# Substitutions in a minibinder against a DUF4280 domain-containing protein

The target is a DUF4280 domain-containing protein from Bacillales.

Target sequence: MMLALLQVLAMGLFSPEYSYVVRGATLKCSQGTDPGILNLPWCHGVYSLDKPVMNVADHVPGVNIGCFGFCKAAGGDVCVPQTFSKWTDGKHDVLIDNEHALLSRSQLVCNRSGIITIEKDGQD

Starting binder: SRQRLSARNPNGEVMLEITITAFKDGSRVIRFRANRAAMSDDDFRLYRRSLEADAGIGLPVDFDSPVNEFDLPTKARQRAFSQALIDLIEEELQ

All structures and binding outcomes here are computed predictions, not measurements.

## I86W

Binder I86, in helix 2, rests against target M11. How does tryptophan there compare with the reference, the best design so far and at this point the starting binder?

Prediction: Affinity decreases in the model, and the variant has no reliable placement on the target. The bulky indole may not fit the space that isoleucine fills beside M11.

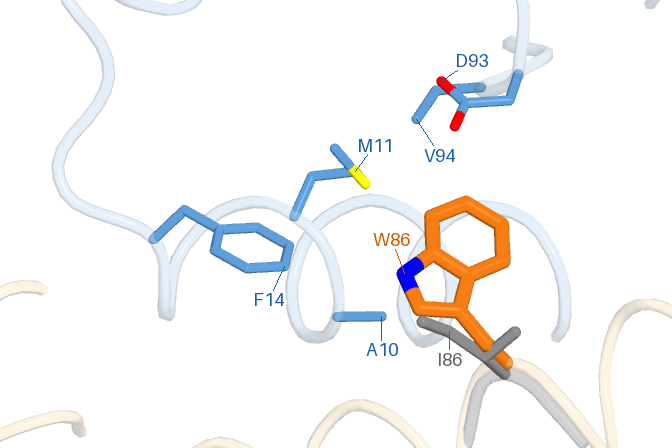
I86W near target A10, M11, F14, D93 and V94, with the old side chain gray, the new one orange and target residues blue. In every panel, a dashed line is a polar contact in that particular model; the text counts only contacts that most of the models share.

## I18L

Binder I18, on strand 2, touches L5 and L9 of the target's helix. What happens when it becomes its isomer, leucine?

Prediction: Predicted affinity falls, and the binding arrangement becomes uncertain. Both residues are hydrophobic, so shape is the likely issue: isoleucine branches nearer the backbone, which suits a strand and may fit these target leucines better.

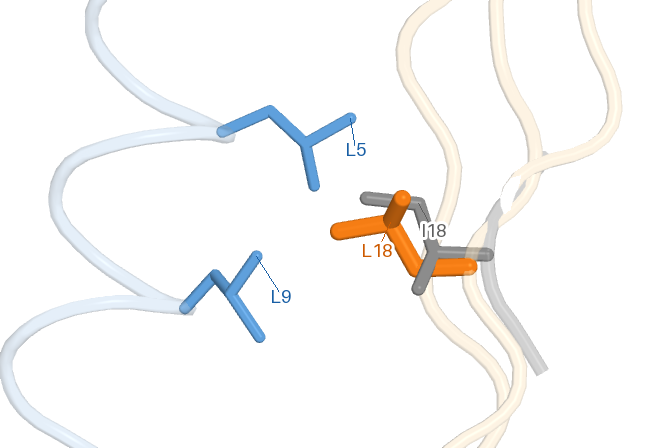
I18L beside target L5 and L9.

## F81N

Binder F81, in helix 2, lies against target L9. What does asparagine do in its place?

Prediction: The variant's predicted affinity decreases, with no dependable model of the complex. A small polar amide is probably a poor replacement for the ring that helps cover L9.

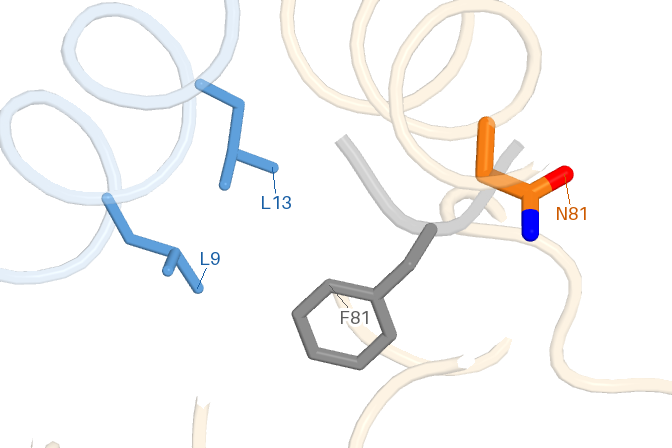
F81N with target L9 and L13.

## R79V

Binder R79, also in helix 2, contacts target F14, a loop residue just past the target's helix. How does valine fare?

Prediction: Predicted affinity rises, and this variant becomes the reference. Valine keeps the F14 contact, while binder L5 loses its contact with target L5. The benefit may come from removing a long, charged side chain beside a nonpolar ring, though the contacts alone do not establish this.

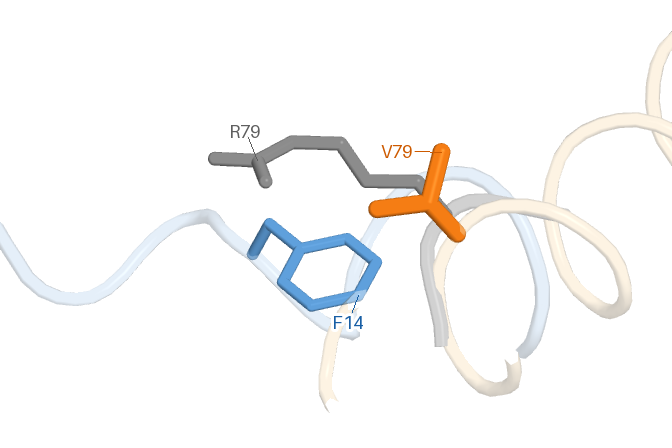
R79V next to target F14.

## S6Y, R8E and M15F

On binder strand 1, S6 and R8 form backbone hydrogen bonds with target Y47 and G45, respectively. R8 also lies against target Y47 and makes a salt bridge with target D50, while binder M15, on strand 2, grazes target M1 and M2. What follows from S6Y, R8E and M15F together?

Prediction: Predicted affinity falls sharply, and the model cannot place the binder with confidence. Glutamate may be repelled by D50, and the new aromatic rings may crowd their surroundings, but these effects cannot be separated.

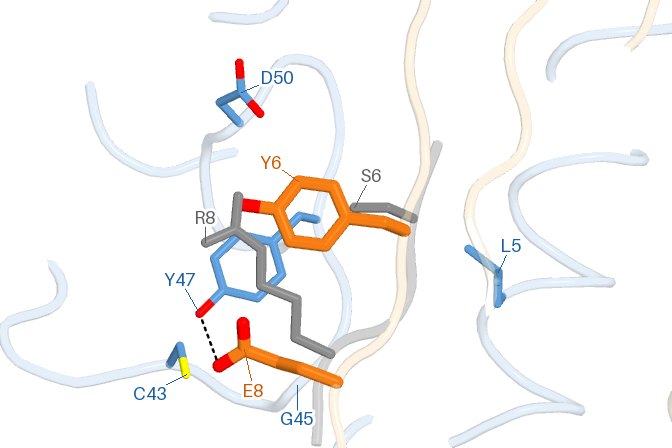
R8E and S6Y with target L5, C43, G45, Y47 and D50.

## D71R

Binder D71, on strand 4, has no lasting contact with the target. What is the effect of reversing its charge with arginine?

Prediction: Predicted affinity increases, so D71R joins R79V in the reference. Arginine also stays clear of the target, although binder M15 now settles against target M2. Any benefit is presumably indirect, and the contacts do not reveal how it arises.

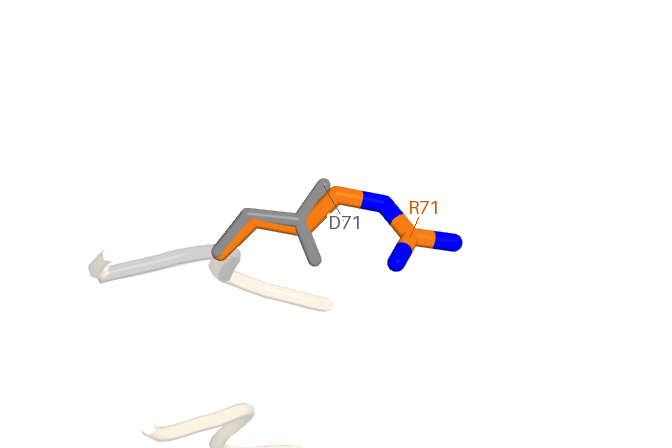
D71R, with no target residue close enough to be drawn.

## R48Q, D54L and K75R

Binder R48 and D54 in helix 1 and K75 in helix 2 all lack persistent target contacts. How does a variant with R48Q, D54L and K75R compare?

Prediction: Predicted affinity rises, and all three substitutions enter the reference. R75 reaches target F14, while Q48 and L54 remain off the interface. Binder L46 gains contact with target L6, and binder D43 loses a hydrogen bond to the backbone of target M2. Arginine's flat, charged end can lie well against an aromatic ring, but no single substitution can be credited.

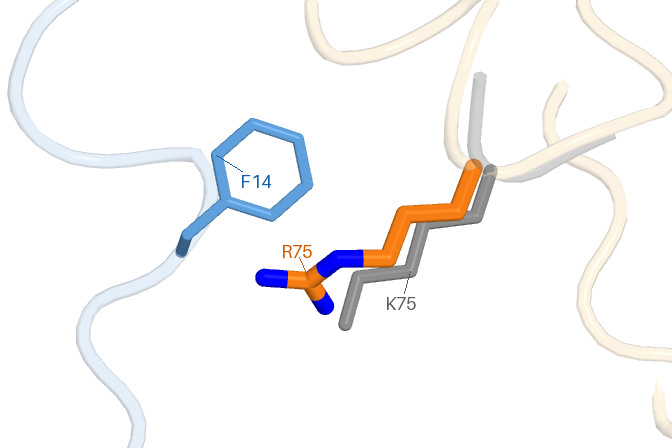
K75R beside target F14.

## R8E, R75P and S82Q

Binder R8 engages target G45, Y47 and D50. In binder helix 2, R75 touches target F14 and S82 hydrogen-bonds to the backbone of target A10. What do R8E, R75P and S82Q do together?

Prediction: There is a large decrease in predicted affinity. E8 keeps the G45 backbone bond and both touches and hydrogen-bonds to target Y47, but the D50 salt bridge is gone. P75 no longer reaches F14, while Q82 keeps the A10 bond and adds an F14 contact. Binder R28 shifts from target L13 to F14, and binder M15 from target M2 to M1. The charge reversal, a proline in a helix and these shifts could all contribute.

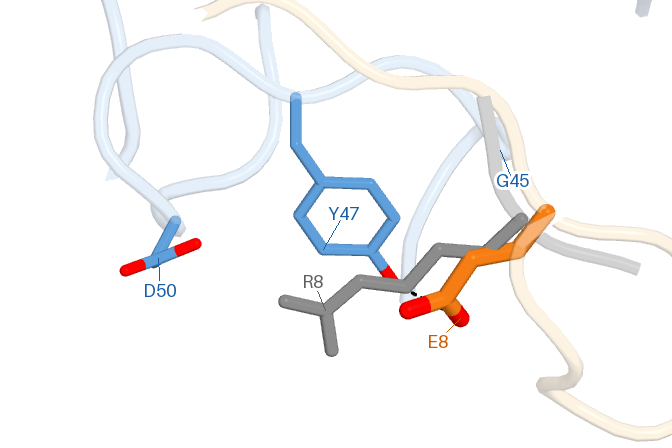
R8E with target G45, Y47 and D50.

## F63M

Binder F63 sits in a loop and makes no steady contact with the target. Does methionine change anything?

Prediction: Predicted affinity stays about the same, and the reference is kept. Methionine does not engage the target either, so this exchange of nonpolar residues probably leaves the interface undisturbed.

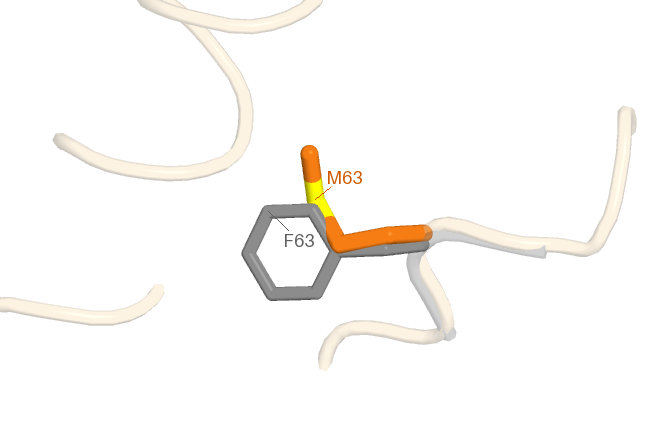
F63M, with no target residue near enough to show.

## L5V

Binder L5, on strand 1, touches V8 and L9 in the target's helix and S48 in the target's strand. How does the shorter valine do?

Prediction: Predicted affinity decreases. Valine keeps S48 and picks up target L5, but loses V8 and L9. Leucine's extra length seems to be needed to reach from the paired strands to that part of the helix.

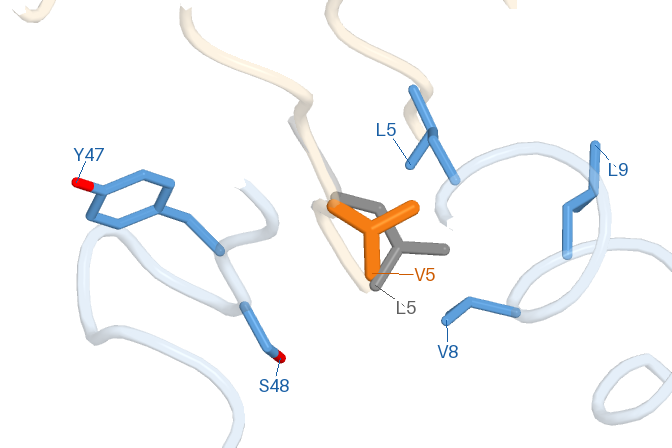
Binder L5V among target L5, V8, L9, Y47 and S48.

## V79S

Binder V79, in helix 2, lies against target F14. What happens with a small, polar serine?

Prediction: Little changes in predicted affinity, and valine is retained. Serine only brushes F14, so close packing here appears dispensable in this reference. That suggests the earlier gain owed more to removing arginine than to adding valine.

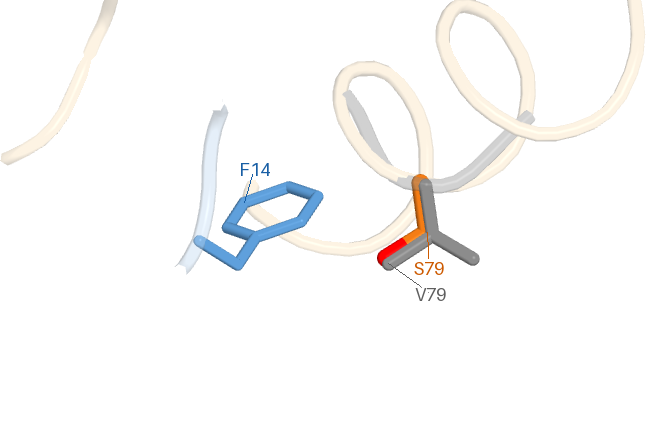
V79S next to target F14.

## E92M

Binder E92, near the end of helix 2, makes only a glancing contact with target L3. What does nonpolar methionine do there?

Prediction: Predicted affinity holds roughly level, so E92 stays. Methionine makes a fuller contact with L3, while binder Y47 loses its contact with target M2. The changes may offset each other, or this edge of the interface may matter little.

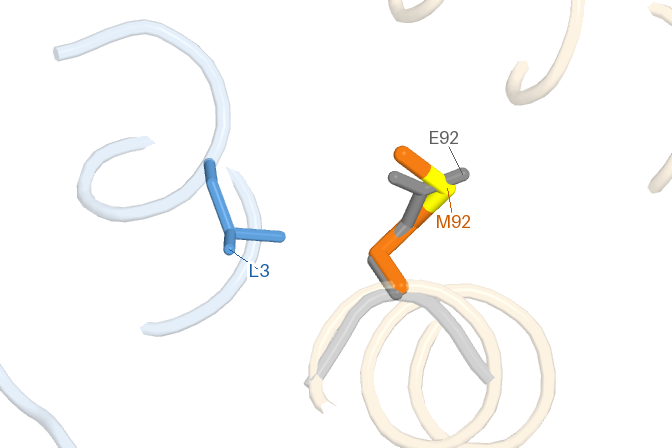
E92M beside target L3.

## D25K

Binder D25 is a loop residue with no consistent target contact. What comes of switching it to positively charged lysine?

Prediction: Predicted affinity is essentially unchanged, and the substitution is not carried forward. Lysine finds no target partner either. Set beside D71R, this suggests that extra positive charge is not helpful everywhere.

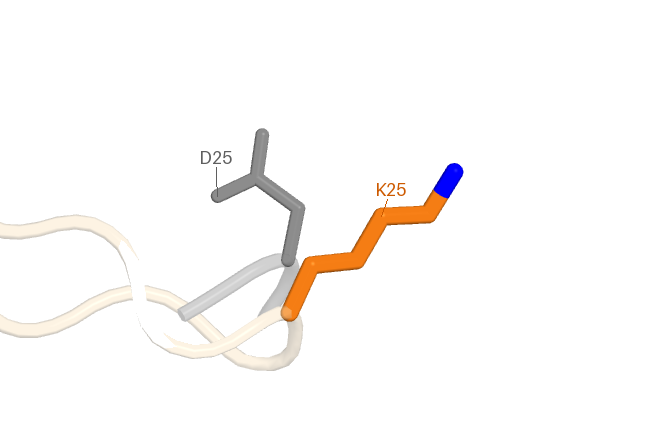
D25K, with no target residue within drawing range.

## L16M

Binder L16, on strand 2, rests on target M2 and L5. How does the more flexible methionine compare?

Prediction: The variant roughly matches the reference in predicted affinity and is not adopted. Methionine keeps both contacts. Nearby, binder A7 and M15 take over from P10 against target M1, M15 leaves target M2, and binder D43 regains its hydrogen bond to the M2 backbone. This end of the target seems to accept more than one arrangement.

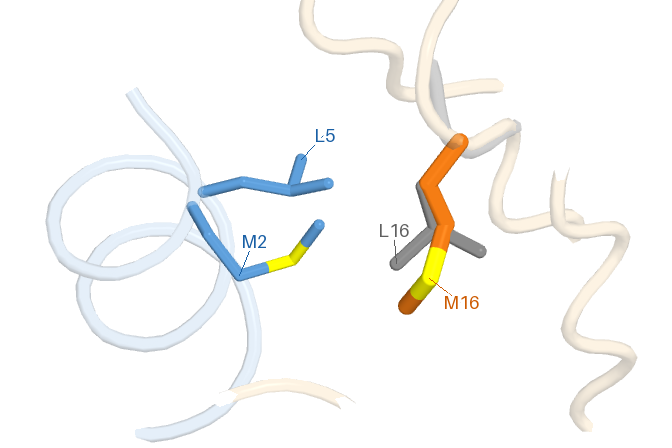
L16M with target M2 and L5.

## R28Q

Binder R28, on strand 3, lies along target L13 and hydrogen-bonds to its backbone. What is the result with shorter, neutral glutamine?

Prediction: Predicted affinity falls. Glutamine touches target F14 and gives up both interactions with L13, which binder I20 now contacts. Binder V79 also loses F14, and binder S82 loses its bond to the target A10 backbone. Arginine's reach and hydrogen-bond donors probably help hold the end of the target's helix in position.

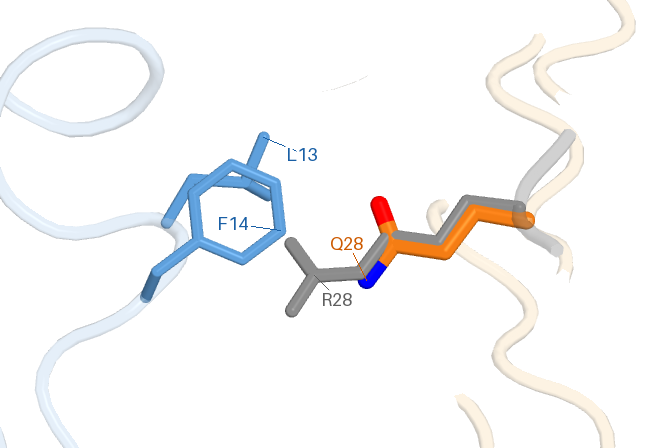
R28Q near target L13 and F14.

## I89H

Binder I89, in helix 2, nestles against target L3, L6 and Q7. How does histidine fare in this spot?

Prediction: Predicted affinity falls steeply. Histidine keeps L3 and Q7 and hydrogen-bonds to the backbone of target D93, but loses L6. Binder L46 also loses target L6, binder L93 loses target L3, and binder Q78 loses target F14. New contacts from binder I30 to target L9 and from binder S82 to target A10 and F14 do not compensate. A polar ring probably disrupts the hydrophobic packing around L6.

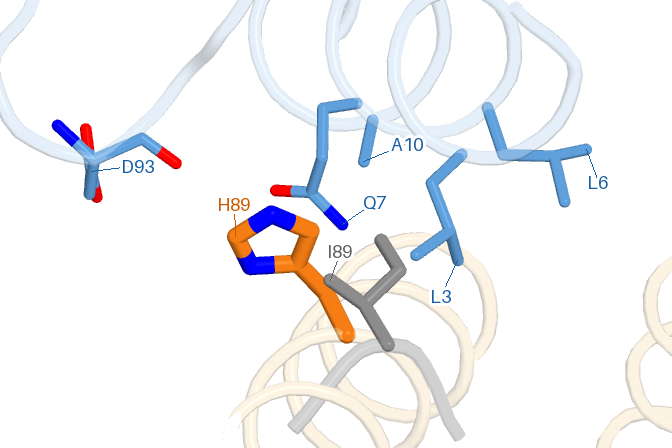
I89H with target L3, L6, Q7, A10 and D93.

## R8H

Binder R8, on strand 1, has a backbone bond to target G45, a contact with target Y47 and a salt bridge to target D50. What does histidine alone do here?

Prediction: A decrease in predicted affinity follows. The G45 bond and Y47 contact survive, but the shorter, mostly uncharged histidine makes no salt bridge. This points to the pairing with D50 as valuable, in keeping with both variants that contain R8E.

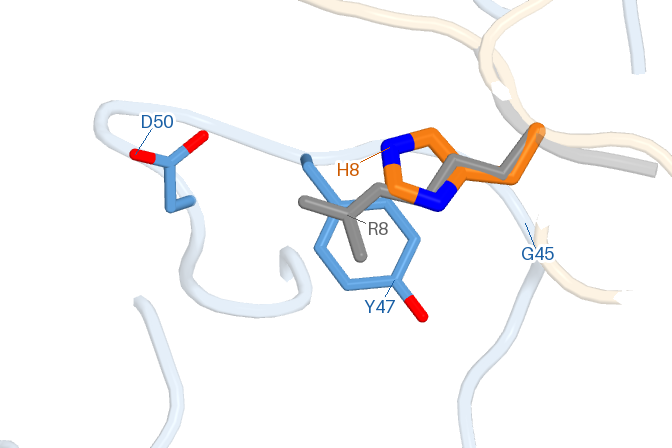
R8H with target G45, Y47 and D50.

## L16V

Binder L16 contacts target M2 and L5 from strand 2. What happens when it shrinks to valine?

Prediction: Predicted affinity remains much the same, and leucine stays in the reference. Valine still touches both residues, although binder M15 and M39 lose contact with target M2. Taken with L16M, this suggests that the position accepts nonpolar side chains of differing size.

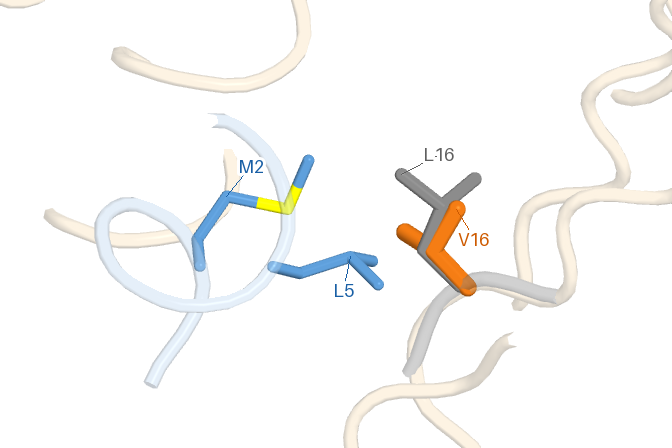
L16V beside target M2 and L5.

## L5A

Binder L5, on strand 1, meets target V8, L9 and S48. What is the effect of trimming it to alanine?

Prediction: Predicted affinity decreases greatly. Alanine only skims target L5, Y47 and S48, and reaches neither V8 nor L9. The decline from leucine through valine to alanine suggests a hydrophobic space that needs filling.

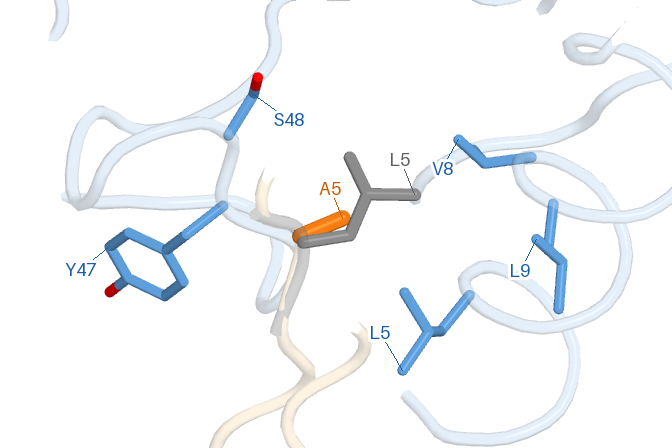
Binder L5A among target L5, V8, L9, Y47 and S48.

## The best design

The best design carries R48Q, D54L, D71R, K75R and R79V. Its predicted affinity is far above that of the starting binder, and its interface is modelled with confidence.

Final binder: SRQRLSARNPNGEVMLEITITAFKDGSRVIRFRANRAAMSDDDFRLYQRSLEALAGIGLPVDFDSPVNEFRLPTRARQVAFSQALIDLIEEELQ

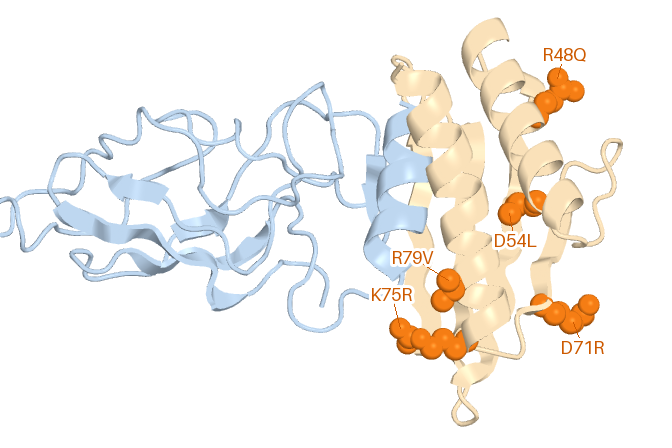
The whole final complex, with the target pale blue, the binder pale orange and side chains that differ from the start as orange spheres.

## What does this target want from a binder?

The predictions favor a close hydrophobic fit around the target's N-terminal helix. Binder position 5 needs leucine's reach toward target V8 and L9, and isoleucine at 18 and phenylalanine at 81 also cover L9. Isoleucine is preferred at 86, against target M11, and at 89, against target L3, L6 and Q7. Shortening position 5, reshaping 18, enlarging 86 to tryptophan, or putting polar residues at 81 or 89 all lower predicted affinity.

The models also favor polar anchors beside this patch. Binder R4, S6 and R8 pair through their backbones with target L49, Y47 and G45, and both arginines form salt bridges with target D50. Arginine is worth keeping at 8, and also at 28, where it bonds to the backbone of target L13.

Near target F14, valine is favored over arginine at binder position 79, and serine does about as well as valine. Arginine at 75 reaches the same ring, though its support comes only from a variant that also contains R48Q and D54L. Arginine at 71 is favored without touching the target. Binder positions 16, 25, 63 and 92 tolerate the substitutions tried, so the predictions leave more freedom there than in the hydrophobic center or at the arginine anchors.